# Side-chain changes in a minibinder against a heavy-metal-associated domain

The target is a heavy-metal-associated domain-containing protein from Bacillaceae.

Target sequence: METGLFHIPEMNSERDADKVRQVLHEVWGIRRTEVNVRTKEAYFSYDEQAASCQDFEQALADVGFTVQRVENNGGE

Starting minibinder: NKNKSFDEFFNLEQYKRFFNYFKRLYKKFKKKPKSKKAKKLLKKFKKLLIKLAKVIKKYPANYKISPAIIKILRKIYKEIQRIVRRLRKLQKQQ

Predicted complex (target, then binder):
Amino acid sequence: METGLFHIPEMNSERDADKVRQVLHEVWGIRRTEVNVRTKEAYFSYDEQAASCQDFEQALADVGFTVQRVENNGGE
Amino acid sequence: NKNKSFDEFFNLEQYKRFFNYFKRLYKKFKKKPKSKKAKKLLKKFKKLLIKLAKVIKKYPANYKISPAIIKILRKIYKEIQRIVRRLRKLQKQQ
Repeated sequence: METGLFHIPEMNSERDADKVRQVLHEVWGIRRTEVNVRTKEAYFSYDEQAASCQDFEQALADVGFTVQRVENNGGE
Repeated sequence: NKNKSFDEFFNLEQYKRFFNYFKRLYKKFKKKPKSKKAKKLLKKFKKLLIKLAKVIKKYPANYKISPAIIKILRKIYKEIQRIVRRLRKLQKQQ
């Protein structure tokens, strides 16, 4: 079980946050998400044998979000 | 109500969401100009999606997936994920 943390500058509303949650939950390996519009952050846990942090980043980028990895979890 | 726990929805509907996402990716990659290597990967991707569909269609929507079936699904999804990563690399998105 690994965690990831993304900063998403374009997440300005709860509607954007709902979309972010929806996209993260479509990627195989996702476990749990916590999305905060106020801080513009998406925290998530995932099965590292199924997915990598890049898989979630790419899924969000595919729908038009700019994604910045935060901390050590985003070292790639 | 803002978050969804997989532990609470350990059933076939969650795997259908993963399946639908990969179907959308397959269509996206198929639309673009393709090298010989990308064409081979797309053929394998399609075969794995068909295999996955057969497993998913075998059970009712409310079925709680057994550990044995989860193992089969994970093996197929793992191979699909590897193909997706290779297709993304061929498109030079890195």

All structures and binding effects described here are computed predictions, not experimental measurements.

## Trial 1: Gln81→Asn

Gln81, in binder helix 3, packs against target Asp55 and hydrogen-bonds to it and to the Ala50 backbone. As a result of Gln81→Asn, predicted affinity falls, and the starting design remains the baseline. The variant has no reliable placement; the shorter amide may not reach both partners.

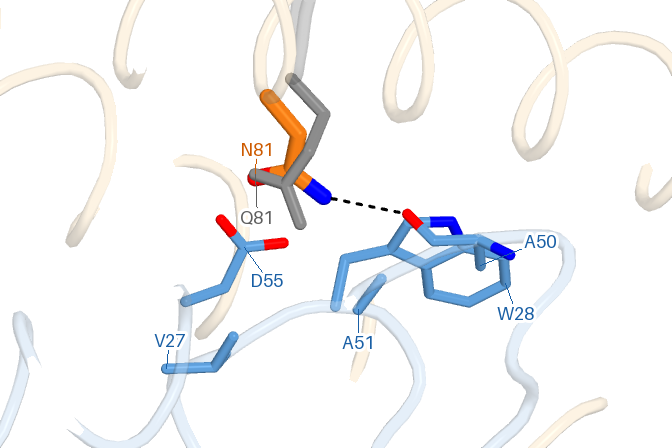
Gln81→Asn near target Ala50 and Asp55, with the old side chain gray, the new one orange and target residues blue. The close-ups each come from a single predicted structure, whose polar contacts are dashed; only those that persist from model to model count as bonds in the text.

## Trial 2: Tyr21→Phe

Tyr21, in binder helix 1, rests against target Glu26, Val27 and Ala59. The Tyr21→Phe variant, as modelled, is a much weaker binder and is dropped. Its position is uncertain. The lost hydroxyl presumably matters, although the contacts do not show why.

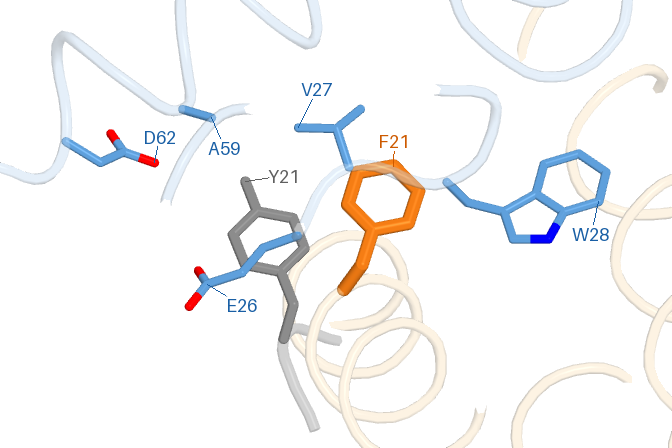
Tyr21→Phe near target Glu26, Val27 and Ala59.

## Trial 3: Asn3→Thr and Tyr77→Ile

Binder Asn3, in a loop, has no lasting target contact, while Tyr77 in helix 3 lies against target Trp28. The double mutant looks like a large step backward in predicted binding and is discarded. No dependable complex emerges. Branched isoleucine may fit the flat indole poorly, but neither change is isolated.

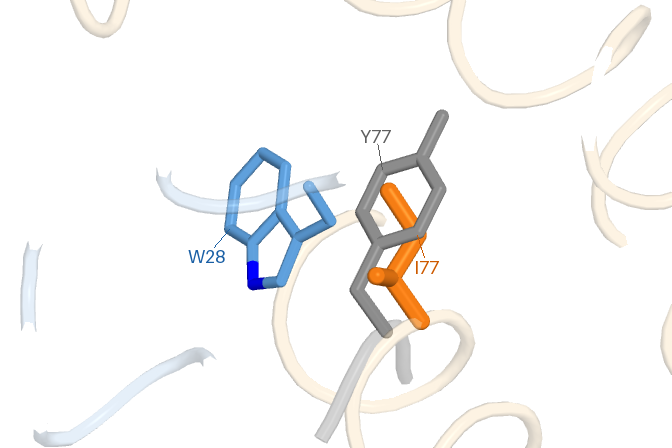
Tyr77→Ile beside target Trp28.

## Trial 4: Arg85→Asn

Arg85, in binder helix 3, forms a salt bridge with target Asp55. With Arg85→Asn, predicted affinity drops sharply, and the baseline stands. The binding mode is unresolved, plausibly because short, neutral asparagine cannot replace the charge pair.

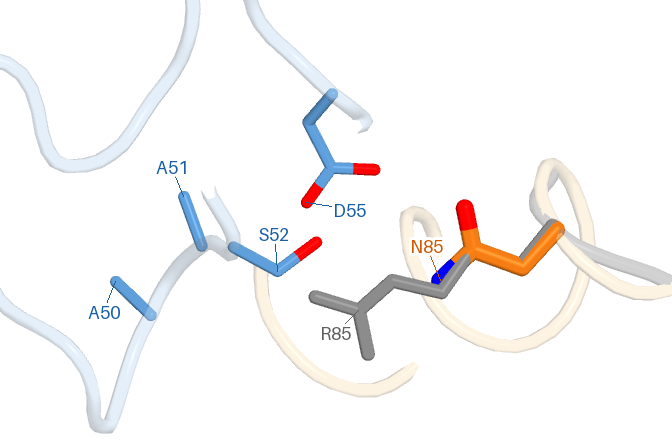
Arg85→Asn near target Asp55, superimposed on the baseline pose.

## Trial 5: Lys78→Asp and Arg85→Met

In binder helix 3, Lys78 grazes target Trp28 and Gln49, and Arg85 pairs with Asp55. This variant is seemingly a far weaker binder in the model and is rejected. It cannot be placed with confidence. Methionine offers length without charge, and Asp78 adds negative charge near an acidic surface, so either could contribute.

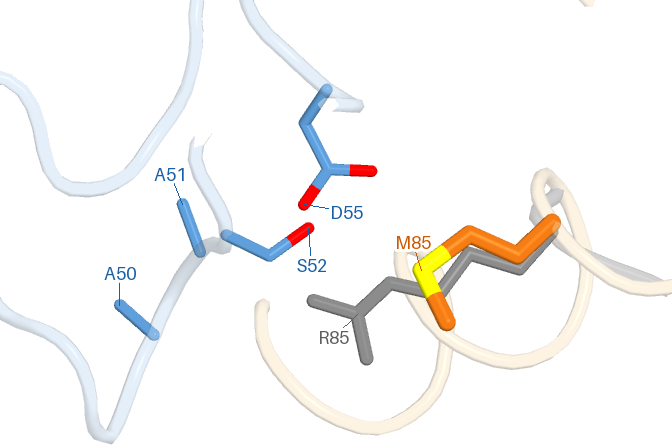
Arg85→Met near target Asp55, superimposed on the baseline pose.

## Trial 6: Arg88→Glu

Arg88, further along binder helix 3, packs against target Gln58 and forms a salt bridge with Asp62. The Arg88→Glu mutant looks like a major predicted setback and is not kept. Its orientation is uncertain; reversing the charge probably turns attraction to Asp62 into repulsion.

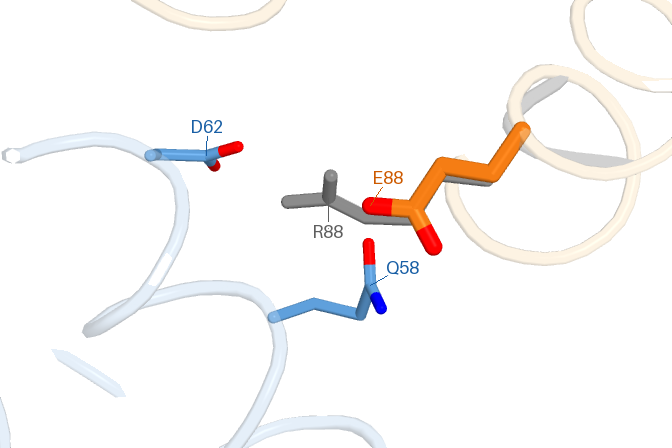
Arg88→Glu near target Gln58 and Asp62, superimposed on the baseline pose.

## Trial 7: Arg88→Leu

The same binder arginine, which contacts target Gln58 and Asp62, now becomes hydrophobic. As a result, much of the predicted affinity is lost, and Arg88 stays. Again no reliable complex forms. Leucine cannot repel Asp62, which suggests that losing the positive side chain is costly in itself.

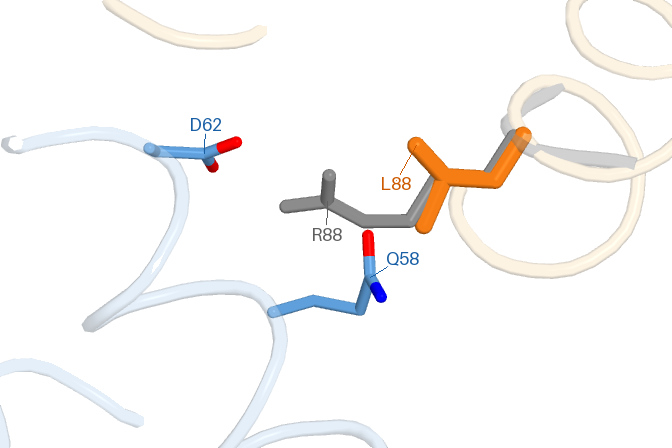
Arg88→Leu near target Gln58 and Asp62, superimposed on the baseline pose.

## Trial 8: Lys2→Leu and Phe18→Ser

Binder Lys2, in a loop, has no persistent target contact, whereas Phe18 in helix 1 covers target Glu26, Val27, Trp28 and Ile30. The modelled variant binds about as well as the baseline, which is retained.

Leu2 also lacks steady contact. Ser18 touches Trp28 and hydrogen-bonds to the Glu26 and Trp28 backbones, while binder Gln14 gains a bond to the target's Val27 backbone. These polar contacts may offset the lost packing.

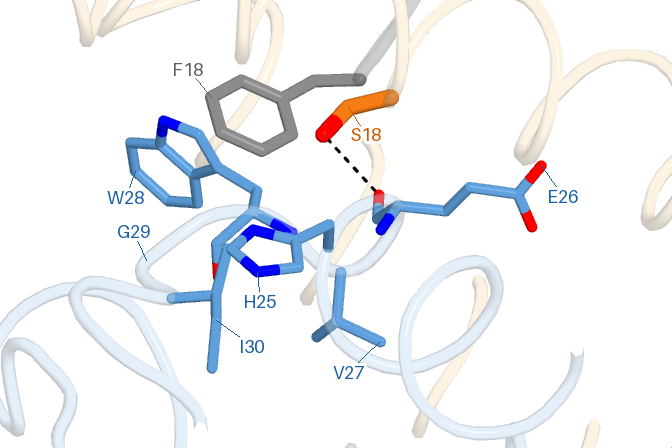
Phe18→Ser beside target Glu26, Val27, Trp28 and Ile30.

## Trial 9: Arg24→Gln

Arg24, in binder helix 1, forms a salt bridge with target Glu26. In the prediction, Arg24→Gln looks like a substantial step backward and is set aside. The model finds no convincing arrangement, suggesting that a neutral amide cannot stand in for this charge.

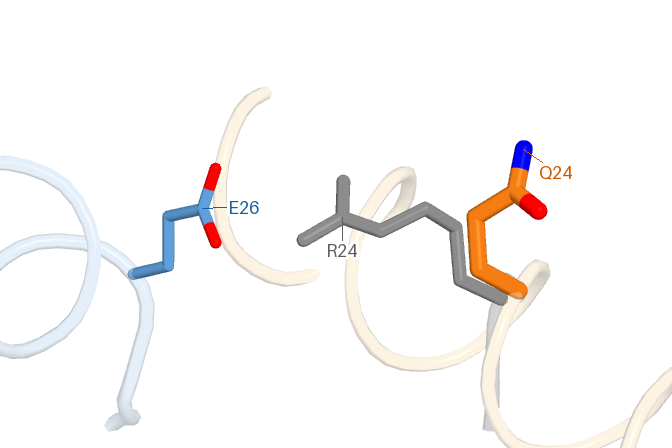
Arg24→Gln near target Glu26, superimposed on the baseline pose.

## Trial 10: Phe22→Tyr and Gln81→Asn

Phe22, in binder helix 1, packs against target Trp28, and binder Gln81 bonds to target Asp55 and the Ala50 backbone. Together the changes bring a large gain in predicted affinity, and both enter the baseline.

Tyr22 keeps the packing and adds a hydrogen bond to the Trp28 backbone. Asn81 bonds to the Trp28 and Ala50 backbones, and binder Arg85 now also packs against target Asp55. Since Asn81 alone was unfavorable, the gain likely comes from Tyr22 or from the pair jointly securing Trp28; Tyr22 is never tested alone.

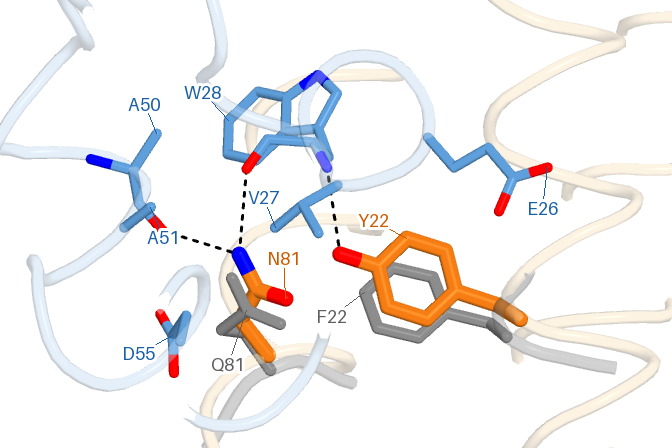
Phe22→Tyr and Gln81→Asn around target Trp28, Ala50 and Asp55.

## Trial 11: Phe18→Leu

Binder Phe18 lies across target Glu26, Val27, Trp28 and Ile30. The Phe18→Leu variant, modelled with the target, is seemingly much weaker, so Phe18 stays. No trustworthy placement results. Leucine may offer neither the ring's broad surface nor serine's hydrogen bonding, although serine was tried on an earlier baseline and with another change.

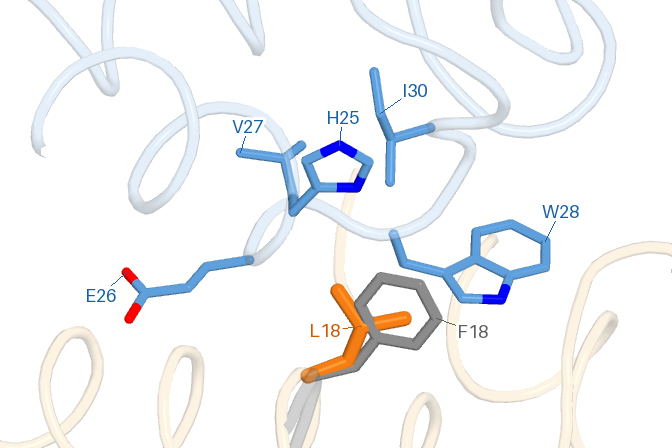
Phe18→Leu near target Glu26, Val27, Trp28 and Ile30, superimposed on the baseline pose.

## Trial 12: Tyr77→Phe

Binder Tyr77 packs against target Trp28. The Tyr77→Phe mutant looks like an improvement in predicted binding and becomes the baseline. Phe77 makes the same contact, so contacts alone do not explain the gain. Removing the hydroxyl may avoid the cost of burying an unpaired polar group.

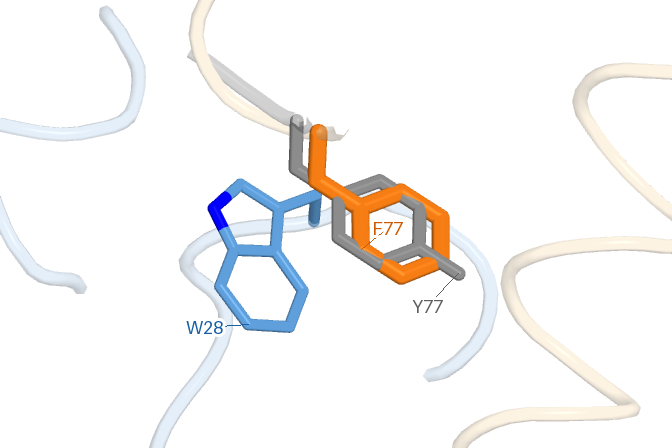
Tyr77→Phe beside target Trp28.

## Trial 13: Arg74→Lys and Asn81→His

In binder helix 3, Arg74 leans on target Trp28, and Asn81 bonds to the Trp28 and Ala50 backbones. With these changes, predicted affinity declines, and neither is adopted.

Lys74 still meets Trp28. His81 packs against target Trp28 and Ala51 and keeps the Ala50 bond, but loses the Trp28 bond. Binder Lys28 gains a bond to the target's Asp62 backbone, while binder Tyr15 and Arg85 stop packing against target Trp28 and Asp55, respectively. The bulkier histidine may shift the interface.

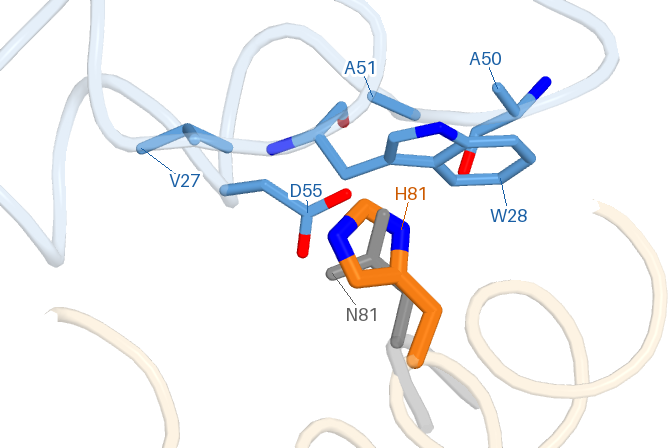
Asn81→His among target Trp28, Ala50 and Ala51.

## Trial 14: Lys78→Ala

Binder Lys78 only brushes target Trp28 and Gln49. The Lys78→Ala variant is seemingly no different as a binder in the model, and the baseline holds. Ala78 makes marginal contact with target Trp28 and Ala50, so the lysine probably contributes little.

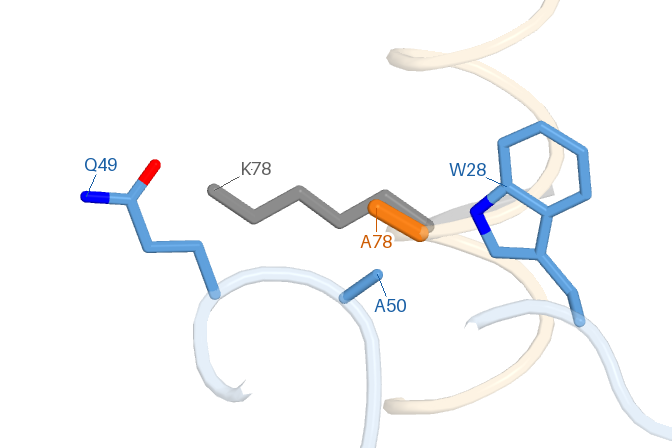
Lys78→Ala near target Trp28, Gln49 and Ala50.

## Trial 15: Tyr22→His and Phe77→Gln

Binder Tyr22 and Phe77 both pack against target Trp28, and Tyr22 also bonds to its backbone. The double mutant looks like a severe predicted setback and is discarded. Its docking is uncertain. Smaller, more polar side chains probably cover the indole poorly, though their effects cannot be separated.

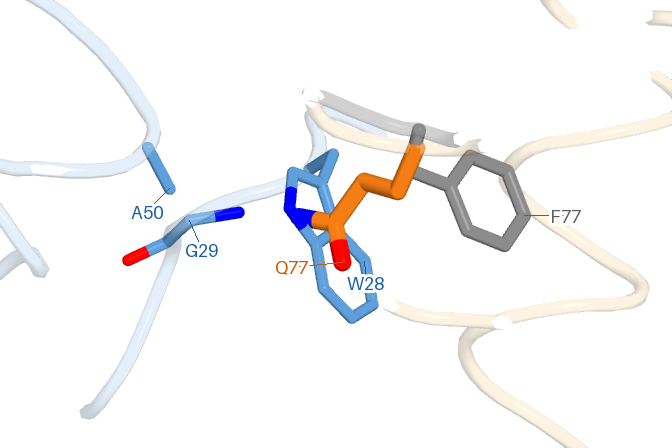
Phe77→Gln near target Trp28, superimposed on the baseline pose.

## Trial 16: Phe6→Trp and Lys78→Arg

Phe6, in a binder loop, rests on target Arg31, while binder Lys78 skims target Trp28 and Gln49. Affinity is predicted to be neither gained nor lost, and the baseline is unchanged.

Trp6 spreads over target Trp28, Gly29, Arg31 and Asp47 and hydrogen-bonds to Asp47; Arg78 remains peripheral. The added contacts bring no evident benefit, perhaps because ordering a loop carries its own cost.

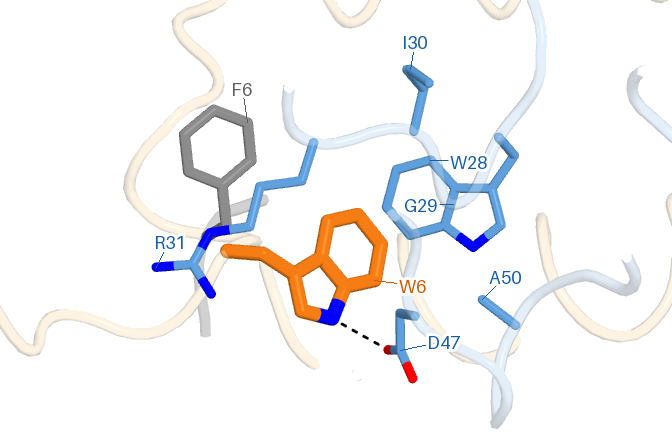
Phe6→Trp near target Trp28, Gly29, Arg31 and Asp47.

## Trial 17: Arg74→Lys

Binder Arg74 packs against target Trp28 but no longer has the starting design's salt bridge to target Asp47. The Arg74→Lys variant, as modelled, binds about equally well and is not carried forward. Lysine preserves the packing and the charge. This tolerance points to His81 as the likelier cause of the decline in trial 13.

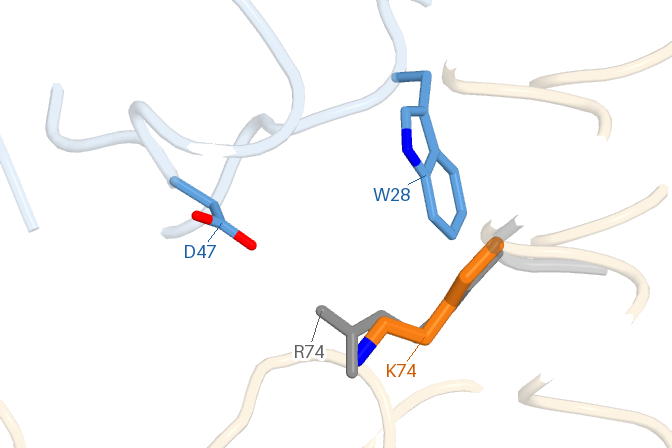
Arg74→Lys near target Trp28 and Asp47.

## Trial 18: Phe77→Leu and Arg88→Leu

Binder Phe77 lies against target Trp28, and binder Arg88 contacts target Gln58 and pairs with Asp62. This mutant looks like a large step backward in predicted binding and is rejected.

Leu77 still touches Trp28 and Leu88 still touches Gln58, but the salt bridge disappears. Binder Lys78 gains packing against target Trp28, and binder Tyr15 loses it. Given trial 7, Leu88 could account for the loss, leaving the effect of Leu77 unknown.

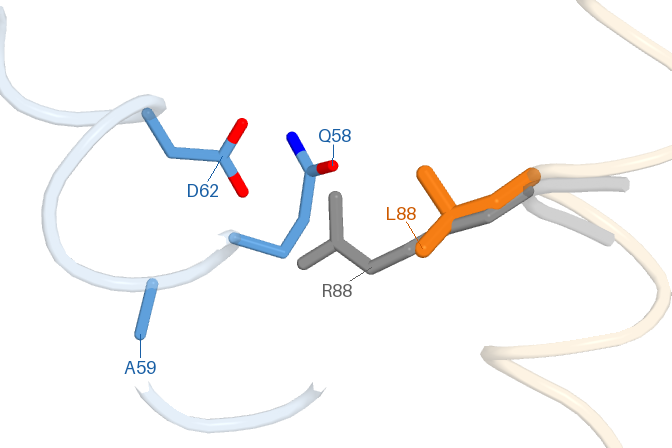
Arg88→Leu near target Gln58, Ala59 and Asp62.

## The best design and the target's preferences

The best design comes from trial 12 and carries Phe22→Tyr, Tyr77→Phe and Gln81→Asn. Its interface is confidently modelled, and it is predicted to bind far better than the starting design.

Final sequence: NKNKSFDEFFNLEQYKRFFNYYKRLYKKFKKKPKSKKAKKLLKKFKKLLIKLAKVIKKYPANYKISPAIIKILRKIFKEINRIVRRLRKLQKQQ

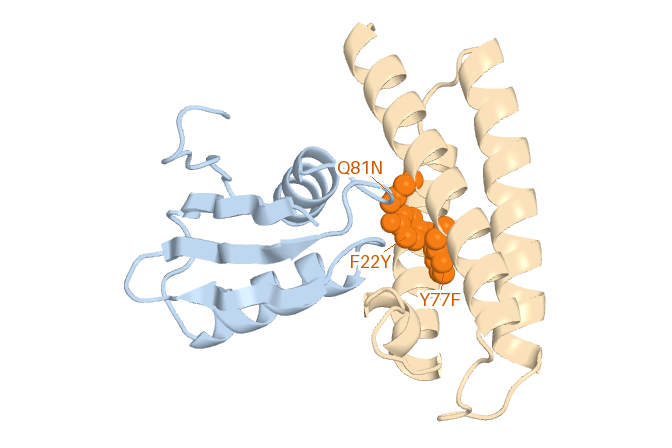
The whole final complex, with the target pale blue, the binder pale orange and side chains differing from the start as orange spheres.

The predictions favor a binder that surrounds target Trp28 with aromatic rings and hydrogen-bonds to the exposed backbone nearby. On the binder, this means Phe77 for packing, Tyr22 for packing and bonding, and the compact Asn81 when accompanied by Tyr22. Tyr21 and Phe18 cover the adjoining target residues Glu26 and Val27, although a variant with Ser18 holds level.

The predictions also favor long, positive side chains opposite the target's acids: binder Arg24 for Glu26, Arg85 for Asp55 and Arg88 for Asp62, which also pairs with binder Lys28. Binder positions 6, 74 and 78 appear more tolerant. Changes to avoid are neutralizing or reversing those arginines, Phe21, Leu18 and probably His81. Every variant lacking an aromatic ring at position 77 also fares badly, though always in company with another change.